Q: What surface does this minibinder cover on its target, a SUKH superfamily protein from Armatimonas rosea?

Target sequence: MRYYEFGHDGGGNPICFDANDNCKIVWLDHEESFRSVWVNDHITEFAACLAALQDAFDGFEAAVGDTDALWDEGFEPERYEQLTAAFARIDEKTLTQGFWPYILDDFRPR

Starting binder: KKKRLYIHLRVKKDLPEEMKKAVMILLVYMKILMEPSNGKGGLEIVIEVPDDVPDDEEEEELYEYVKRKLEER

In silico complex, binder last:
Amino acid sequence: MRYYEFGHDGGGNPICFDANDNCKIVWLDHEESFRSVWVNDHITEFAACLAALQDAFDGFEAAVGDTDALWDEGFEPERYEQLTAAFARIDEKTLTQGFWPYILDDFRPR
Amino acid sequence: KKKRLYIHLRVKKDLPEEMKKAVMILLVYMKILMEPSNGKGGLEIVIEVPDDVPDDEEEEELYEYVKRKLEER
Repeated sequence: MRYYEFGHDGGGNPICFDANDNCKIVWLDHEESFRSVWVNDHITEFAACLAALQDAFDGFEAAVGDTDALWDEGFEPERYEQLTAAFARIDEKTLTQGFWPYILDDFRPR
Repeated sequence: KKKRLYIHLRVKKDLPEEMKKAVMILLVYMKILMEPSNGKGGLEIVIEVPDDVPDDEEEEELYEYVKRKLEER
């Protein structure tokens, strides 16, 4: 077995260990025949990225109140910069490769 | 119309032991880091803990390991 699932994104896309690549974390795109997309090199870095994202969401909600503005207008520029700086400290590859750029781009300031 | 980012994490019983430990570390790490924040609005992280939690001694060692690593941050 190559991929060992330990999560998913609710859209039918598993999040797995890739046993053939040092148990790196990958996301399998069900719309492209479960094509493997790199997420993080280690599960602890995956947890750190999730925590950084959670902190940004929580900060936005506390400052702005609920909700739809984040999805319509993205984060404030300073908050987005802090979020991407946190990702760079974890692993700068997450800003340009694989899974996380797609996620982060959804919240880029507009 | 309302969107959110959803991530569901779980420990599957048929994972190899080293992967189970890695996911348990993730769960403990997330529990320590995220419980005080209580995410609301656009991000939902659901952590599903298995019914047959590992031995108390293994869990205690894992918890202490993660705690030490967080103090080094």

A: It covers a strand edge and the largely hydrophobic face beside it. The binder's first strand pairs with the backbone of target F6 and H8, its first helix lies along the target helix running from I43 through Q54, and its N-terminal loop reaches target W71. All structures and outcomes here are computed predictions, plausible but not confirmed by measurement.

Q: Taking that as the working design, what do R4M and M19L do?

A: Predicted binding is about the same, so neither is kept. Binder position 4 only grazes target W71 either way. In the first helix, L19 keeps target F17 but trades Y4 for C23.

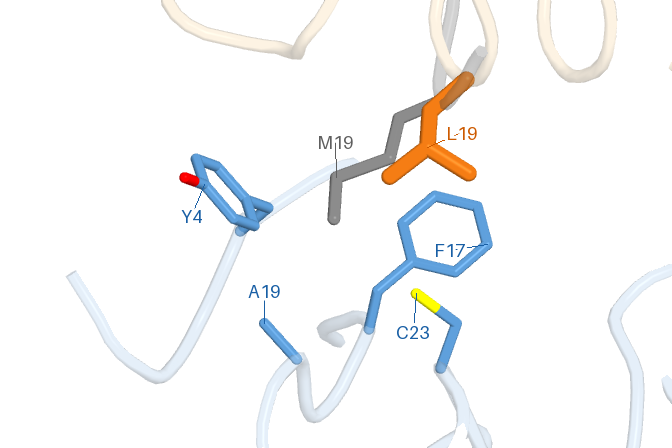
M19L near target Y4, F17 and C23, with the old side chain gray, the new one orange and target residues blue. The close-ups each come from a single predicted structure, whose polar contacts are dashed; the description keeps to bonds found in a majority of the models.

Q: What about I7F and A22L?

A: They are predicted to strengthen binding, and both enter the working design. On the first strand, F7 keeps target I15, leaves D9 and reaches L50, F99 and W100. In the helix, L22 adds target C23 to F17 and I43. Both larger side chains probably fill hydrophobic space, though their shares cannot be separated.

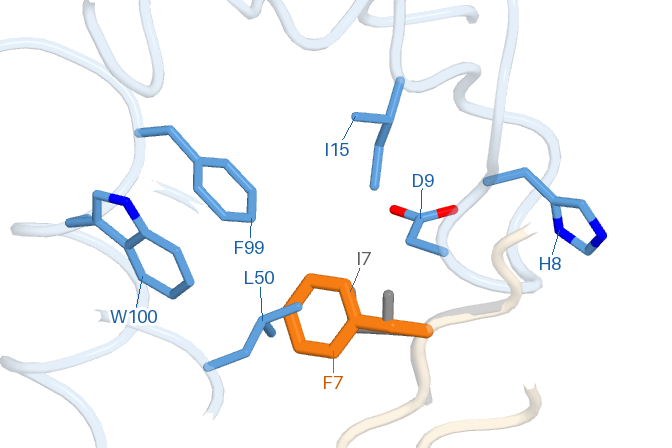
I7F among target I15, L50, F99 and W100.

Q: And L5A with L26N?

A: Predicted binding is far weaker, and the pair is dropped. Binder L5 rests against target I103, and L26 sits among target F6, I43, F46 and A47. The variant cannot be placed reliably, but shortening one leucine and making the other polar plausibly removes hydrophobic support.

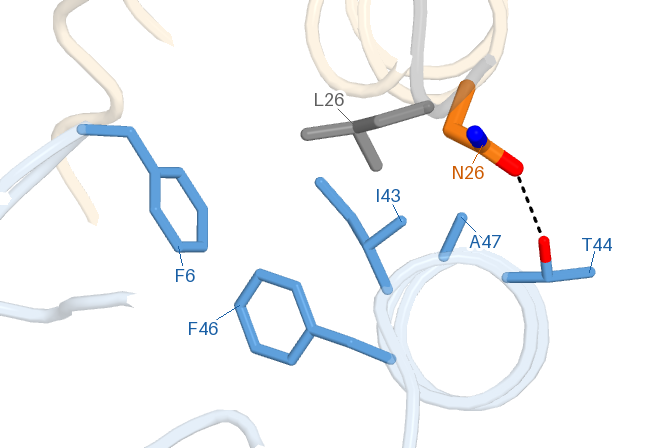
L26N beside target F6, I43, F46 and A47.

Q: How does a design with H8S, R10S and K40S fare?

A: Predicted binding holds level, and the working design stays. Both strand serines keep the backbone hydrogen bonds to target H8 and F6, which need no particular side chain, although an additional hydrogen bond to target H8 goes. Binder loop position 40 remains peripheral.

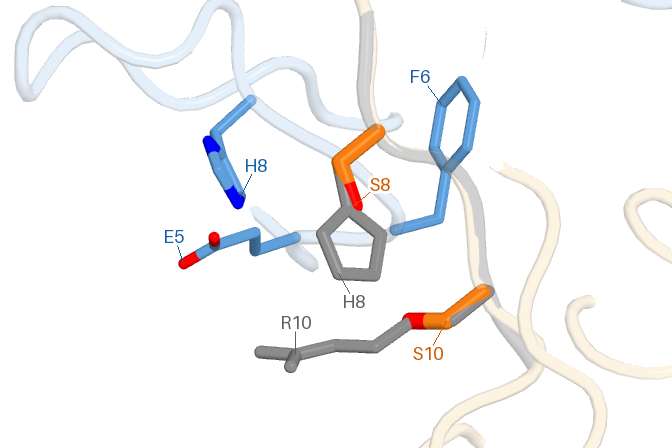
H8S and R10S opposite target E5, F6 and H8.

Q: What happens with R4W, R10L and L22Y?

A: There is little change in predicted binding, so none is adopted. Binder W4 only brushes target W71, and L10 preserves the strand pairing. Y22 holds target I43 but gives up F17 and C23, a loss perhaps offset by gains elsewhere, such as binder L5 meeting target F107.

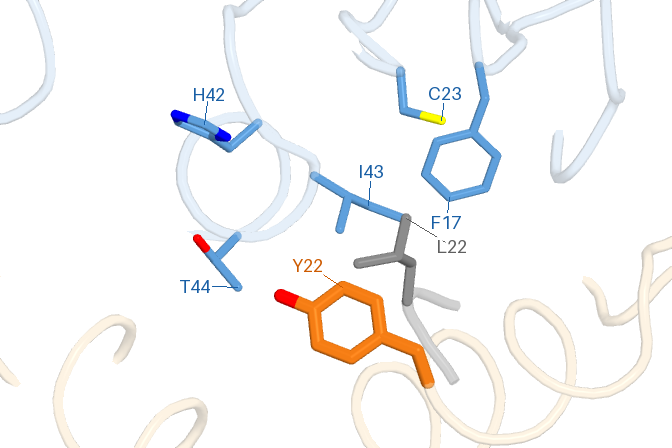
L22Y near target F17, C23 and I43.

Q: What of H8S, L9F and K12S?

A: Predicted binding is stronger, and this becomes the working design. On the first strand, F9 keeps the leucine's contacts with target F6 and F46 and adds G7 and L50. Binder S8 retains its backbone pairing, while S12 loses a faint contact with target E5. The larger ring is the likeliest contributor, though it is not tested alone.

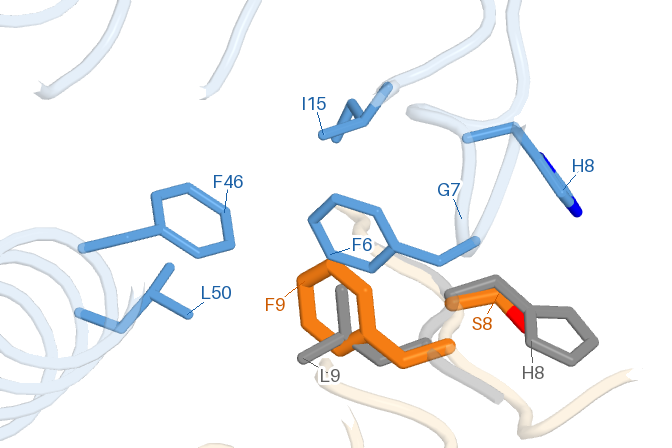
L9F and H8S with target F6, H8, F46 and L50.

Q: What do L15I, P16G and L22Y do together?

A: They are predicted to weaken binding and are set aside. In the loop before the helix, I15 still meets target Y4, but G16 loses the proline's contact with that ring. Y22 only skims target F17 and I43, where leucine fits closely. Either loss could matter, although an earlier design tolerates L22Y.

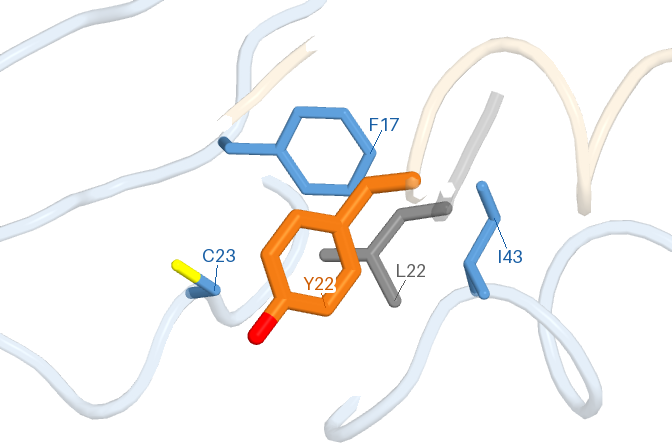
L22Y beside target F17, C23 and I43.

Q: And R10Q, P36F, G42P and Y63T?

A: This set is predicted to strengthen binding, and all four carry forward. In the loop before the second strand, G42 hardly reaches the target, whereas P42 nestles against target F57, L70, W71 and F107. Proline may help by covering this patch and stiffening the loop. Binder Q10 keeps the backbone bond, and positions 36 and 63 make no lasting contact, though indirect effects are possible.

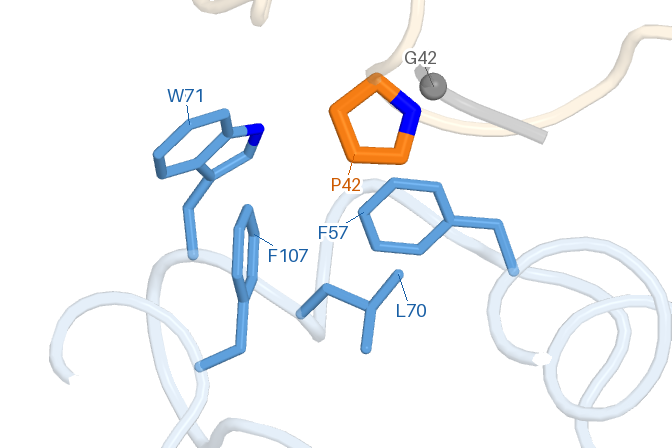
G42P among target F57, L70, W71 and F107.

Q: How about L22Y, V23K and N38H?

A: Predicted binding becomes much weaker, so the working design stands. Binder V23 lies against target F6 and F17, while K23 holds neither, suggesting that a charge suits this aromatic patch poorly. Y22 also trades target I43 for C23, and loop residue H38 hydrogen-bonds to target D58 where the asparagine bonds to E61.

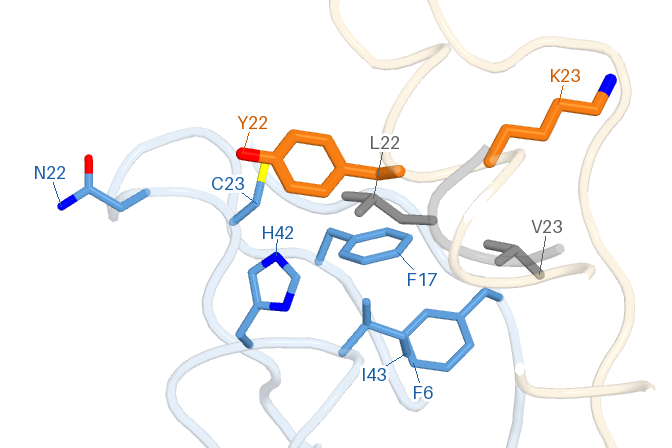
L22Y and V23K near target F6, F17, C23 and I43.

Q: What comes of F9I, L22V, L26F and Y29K?

A: They are predicted to weaken binding greatly, and none stays. Binder I9 keeps target F6 but loses F46 and L50, and K29 loses the tyrosine's hold on target A47 and A48. F26 exchanges target F6 for L50, while V22 keeps its partners. The hydrophobic center probably fits less well overall.

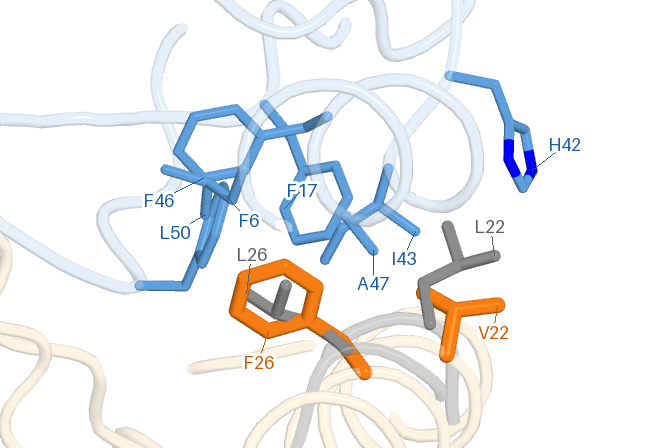
L26F and L22V with target F6, F17, I43, F46 and L50.

Q: What about Q10A, L33T, E35A and P42F?

A: The design is rejected, with far weaker predicted binding. F42 merely brushes target W71, so a bigger hydrophobic residue apparently cannot stand in for proline. In the helix, T33 loses target A51 and most of its contact with Q54, which may also count. Binder A10 still pairs through its backbone, and position 35 stays off the interface.

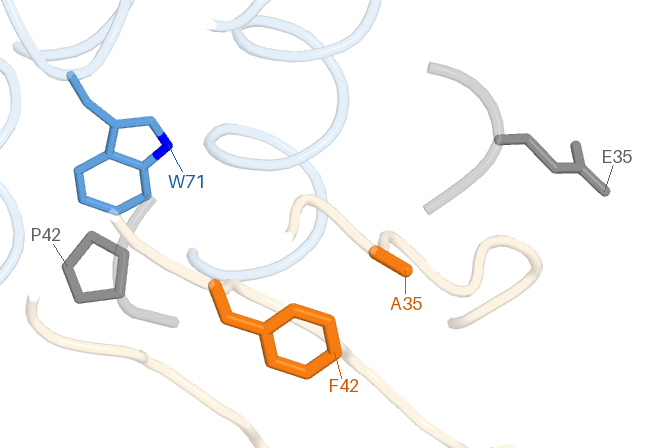
P42F and E35A with target W71, the old binder laid onto the new pose.

Q: And S8N, I25L, L33F and S37E?

A: Predicted binding is again much weaker, and they are discarded. F33 loses the leucine's contacts with target A51 and Q54. In the following loop, E37 loses the serine's hydrogen bonds to target Q54 and D58, and the aspartate may repel it. Binder N8 keeps the strand pairing, and L25 gains target I43, evidently too little to compensate.

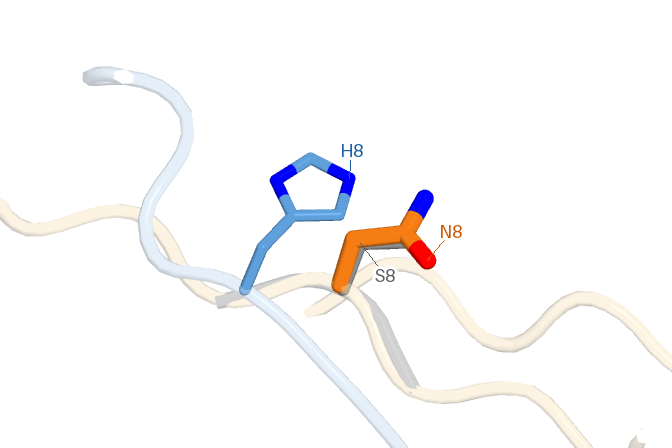
S8N opposite target H8.

Q: What do M30L and E48D change?

A: They leave predicted binding much as it is and are not retained. The helix methionine touches target A47 and L50, while leucine scarcely reaches L50. D48 loses a marginal contact with target H8. New contacts from binder M19 to target A19 and C23 may make up the difference.

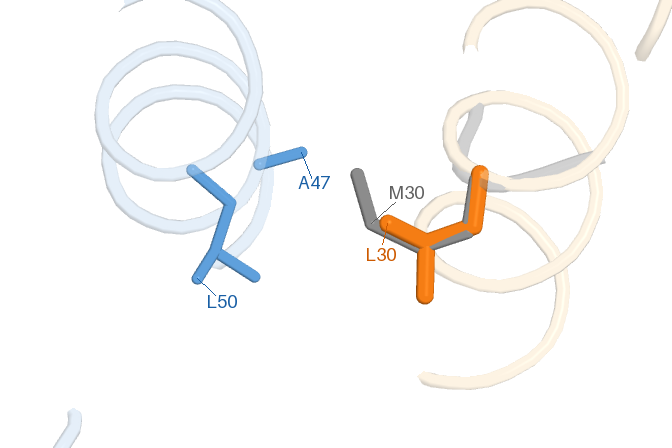
M30L beside target A47 and L50.

Q: How do K3R and E44R fare?

A: The pair is predicted to weaken binding and is left out. The local contacts do not explain why: both residues at binder position 3 lie against target W71, and neither at 44 engages the target. Elsewhere, binder S37 loses its hydrogen bonds to target Q54 and D58, a possible indirect cost.

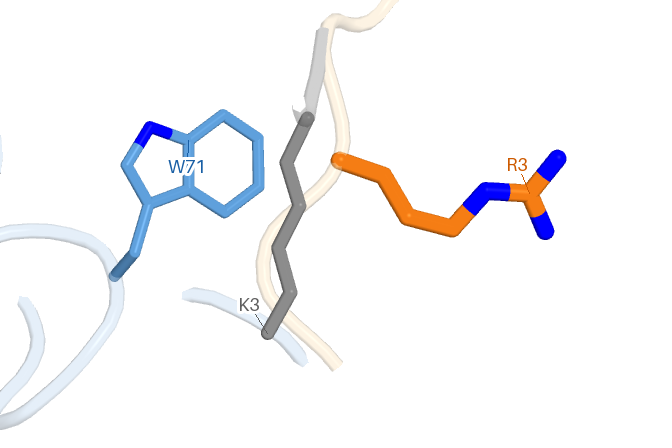
K3R next to target W71.

Q: What about L15I, I25L, L26K and G41F?

A: Predicted binding is far weaker, and the working design is unchanged. No dependable arrangement of the complex emerges, so the new contacts are unknown. Beforehand, binder L15 meets target Y4, I25 and G41 are peripheral, and L26 occupies the hydrophobic center. A lysine there is the chief suspect, though not isolated.

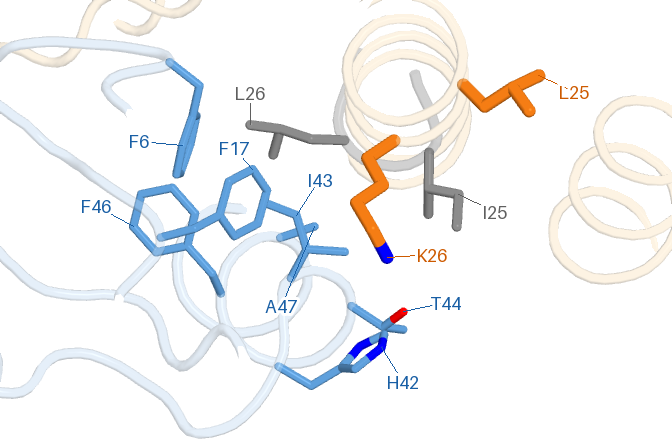
L26K and I25L near target F6, I43, T44 and F46, the variant laid onto the earlier design's pose.

Q: And M19R, L26H and K40F?

A: These substitutions are predicted to weaken binding sharply and are dropped. H26 keeps target I43 and hydrogen-bonds to T44, but leaves F6, F46 and A47. R19 moves from target Y4 and F17 to C23, and F40 loses target E61. The polar bond seems a poor exchange for so much hydrophobic contact.

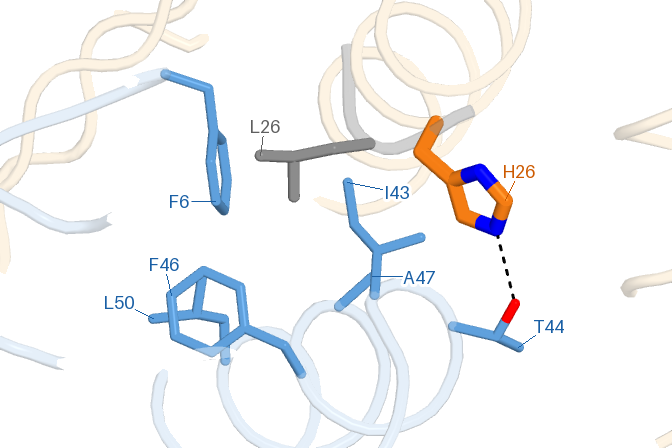
L26H among target F6, I43, T44, F46 and A47.

Q: What happens with L5M, L22T and L33W?

A: Much weaker predicted binding rules this design out, and the contacts offer no clear reason. M5 adds target L53 and F107 to I103, T22 keeps target F17 and I43, and W33 swaps target Q54 for D55. Threonine's polarity or tryptophan's bulk may be unfavorable, and binder P42 also loses target F107.

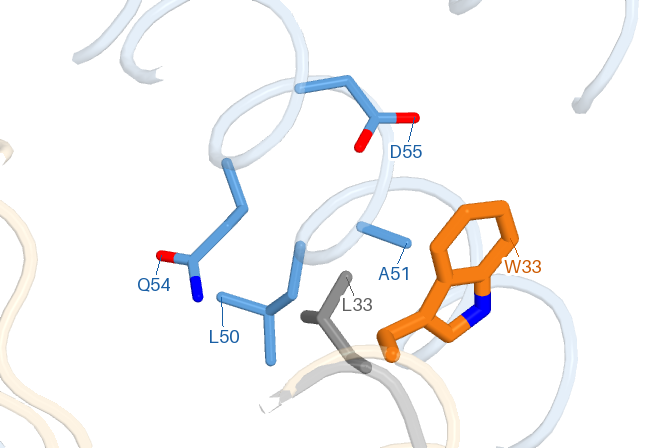
L33W near target A51, Q54 and D55.

Q: How about L15A, K40R and K69R?

A: Predicted binding is weaker, so none is kept. Loop residue R40 gains a salt bridge with target E61 and a backbone hydrogen bond to target Q54, but binder S37 loses its hold on that glutamine. A15 still touches target Y4, presumably over less area, and binder position 69 stays clear. Those losses may outweigh the new bonds.

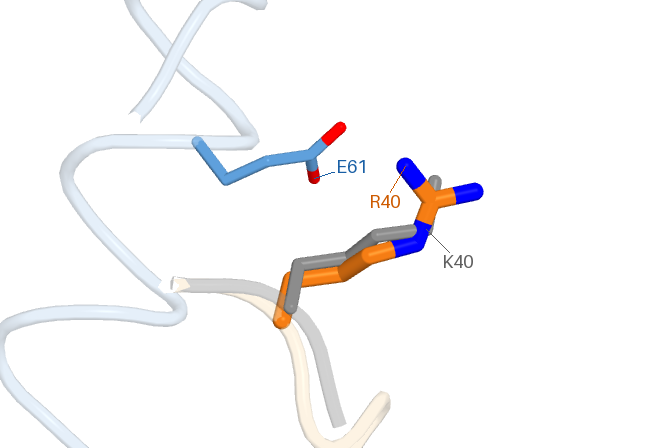
K40R beside target E61.

Q: What do K3R and Q10R do?

A: Predicted binding is essentially unchanged, and the working design stays. R3 meets target W71 through a backbone hydrogen bond in place of the lysine's packing. R10 makes the same backbone bond to target F6 as every other residue tried there.

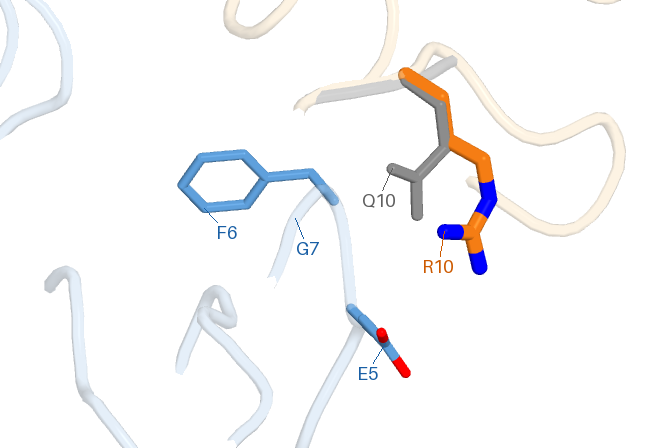
Q10R opposite target E5, F6 and G7.

Q: Which design is best overall?

A: It is the one carrying I7F, H8S, L9F, R10Q, K12S, A22L, P36F, G42P and Y63T. Its predicted binding is far stronger than the starting binder's, and its interface is modelled with confidence.

Final binder: KKKRLYFSFQVSKDLPEEMKKLVMILLVYMKILMEFSNGKGPLEIVIEVPDDVPDDEEEEELTEYVKRKLEER

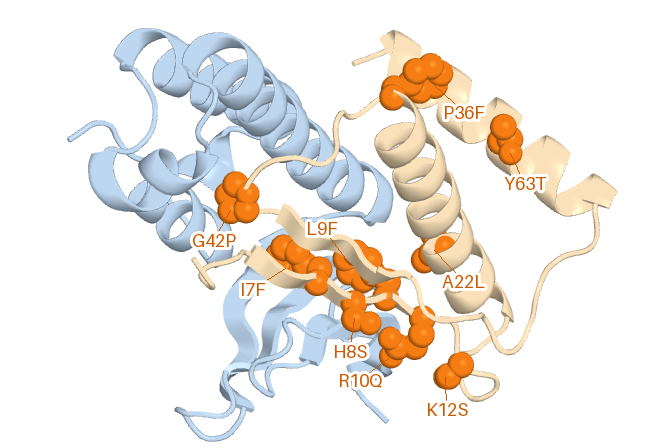
The whole final complex, target pale blue and binder pale orange, with side chains that differ from the start as orange spheres.

Q: So what does this target want from a binder?

A: The predictions favor a strand paired with target F6 and H8, backed by well-fitted hydrophobic side chains. Because substitutions come in groups, the preference at each position is an inference. Binder positions 8 and 10 bond through the backbone and tolerate change, while phenylalanines at 7 and 9 reach target I15, F46, L50 and F99.

Along the helix, they favor medium-sized nonpolar residues: binder M19, L22 and V23 around target F17, L26 among target F6, I43, F46 and A47, and L33 against target A51. In the following loop, they favor small polar residues at 37 and 38 for hydrogen bonds to target Q54, D58 and E61, and proline at 42 against the patch around target F57 and W71.

They argue against charged or polar residues at binder position 26, lysine at 23, and extra bulk at 33 or 42. Every design that replaces binder L26 or L33 has far weaker predicted binding, and a new hydrogen bond or salt bridge is no assurance of a gain when existing contacts are lost with it.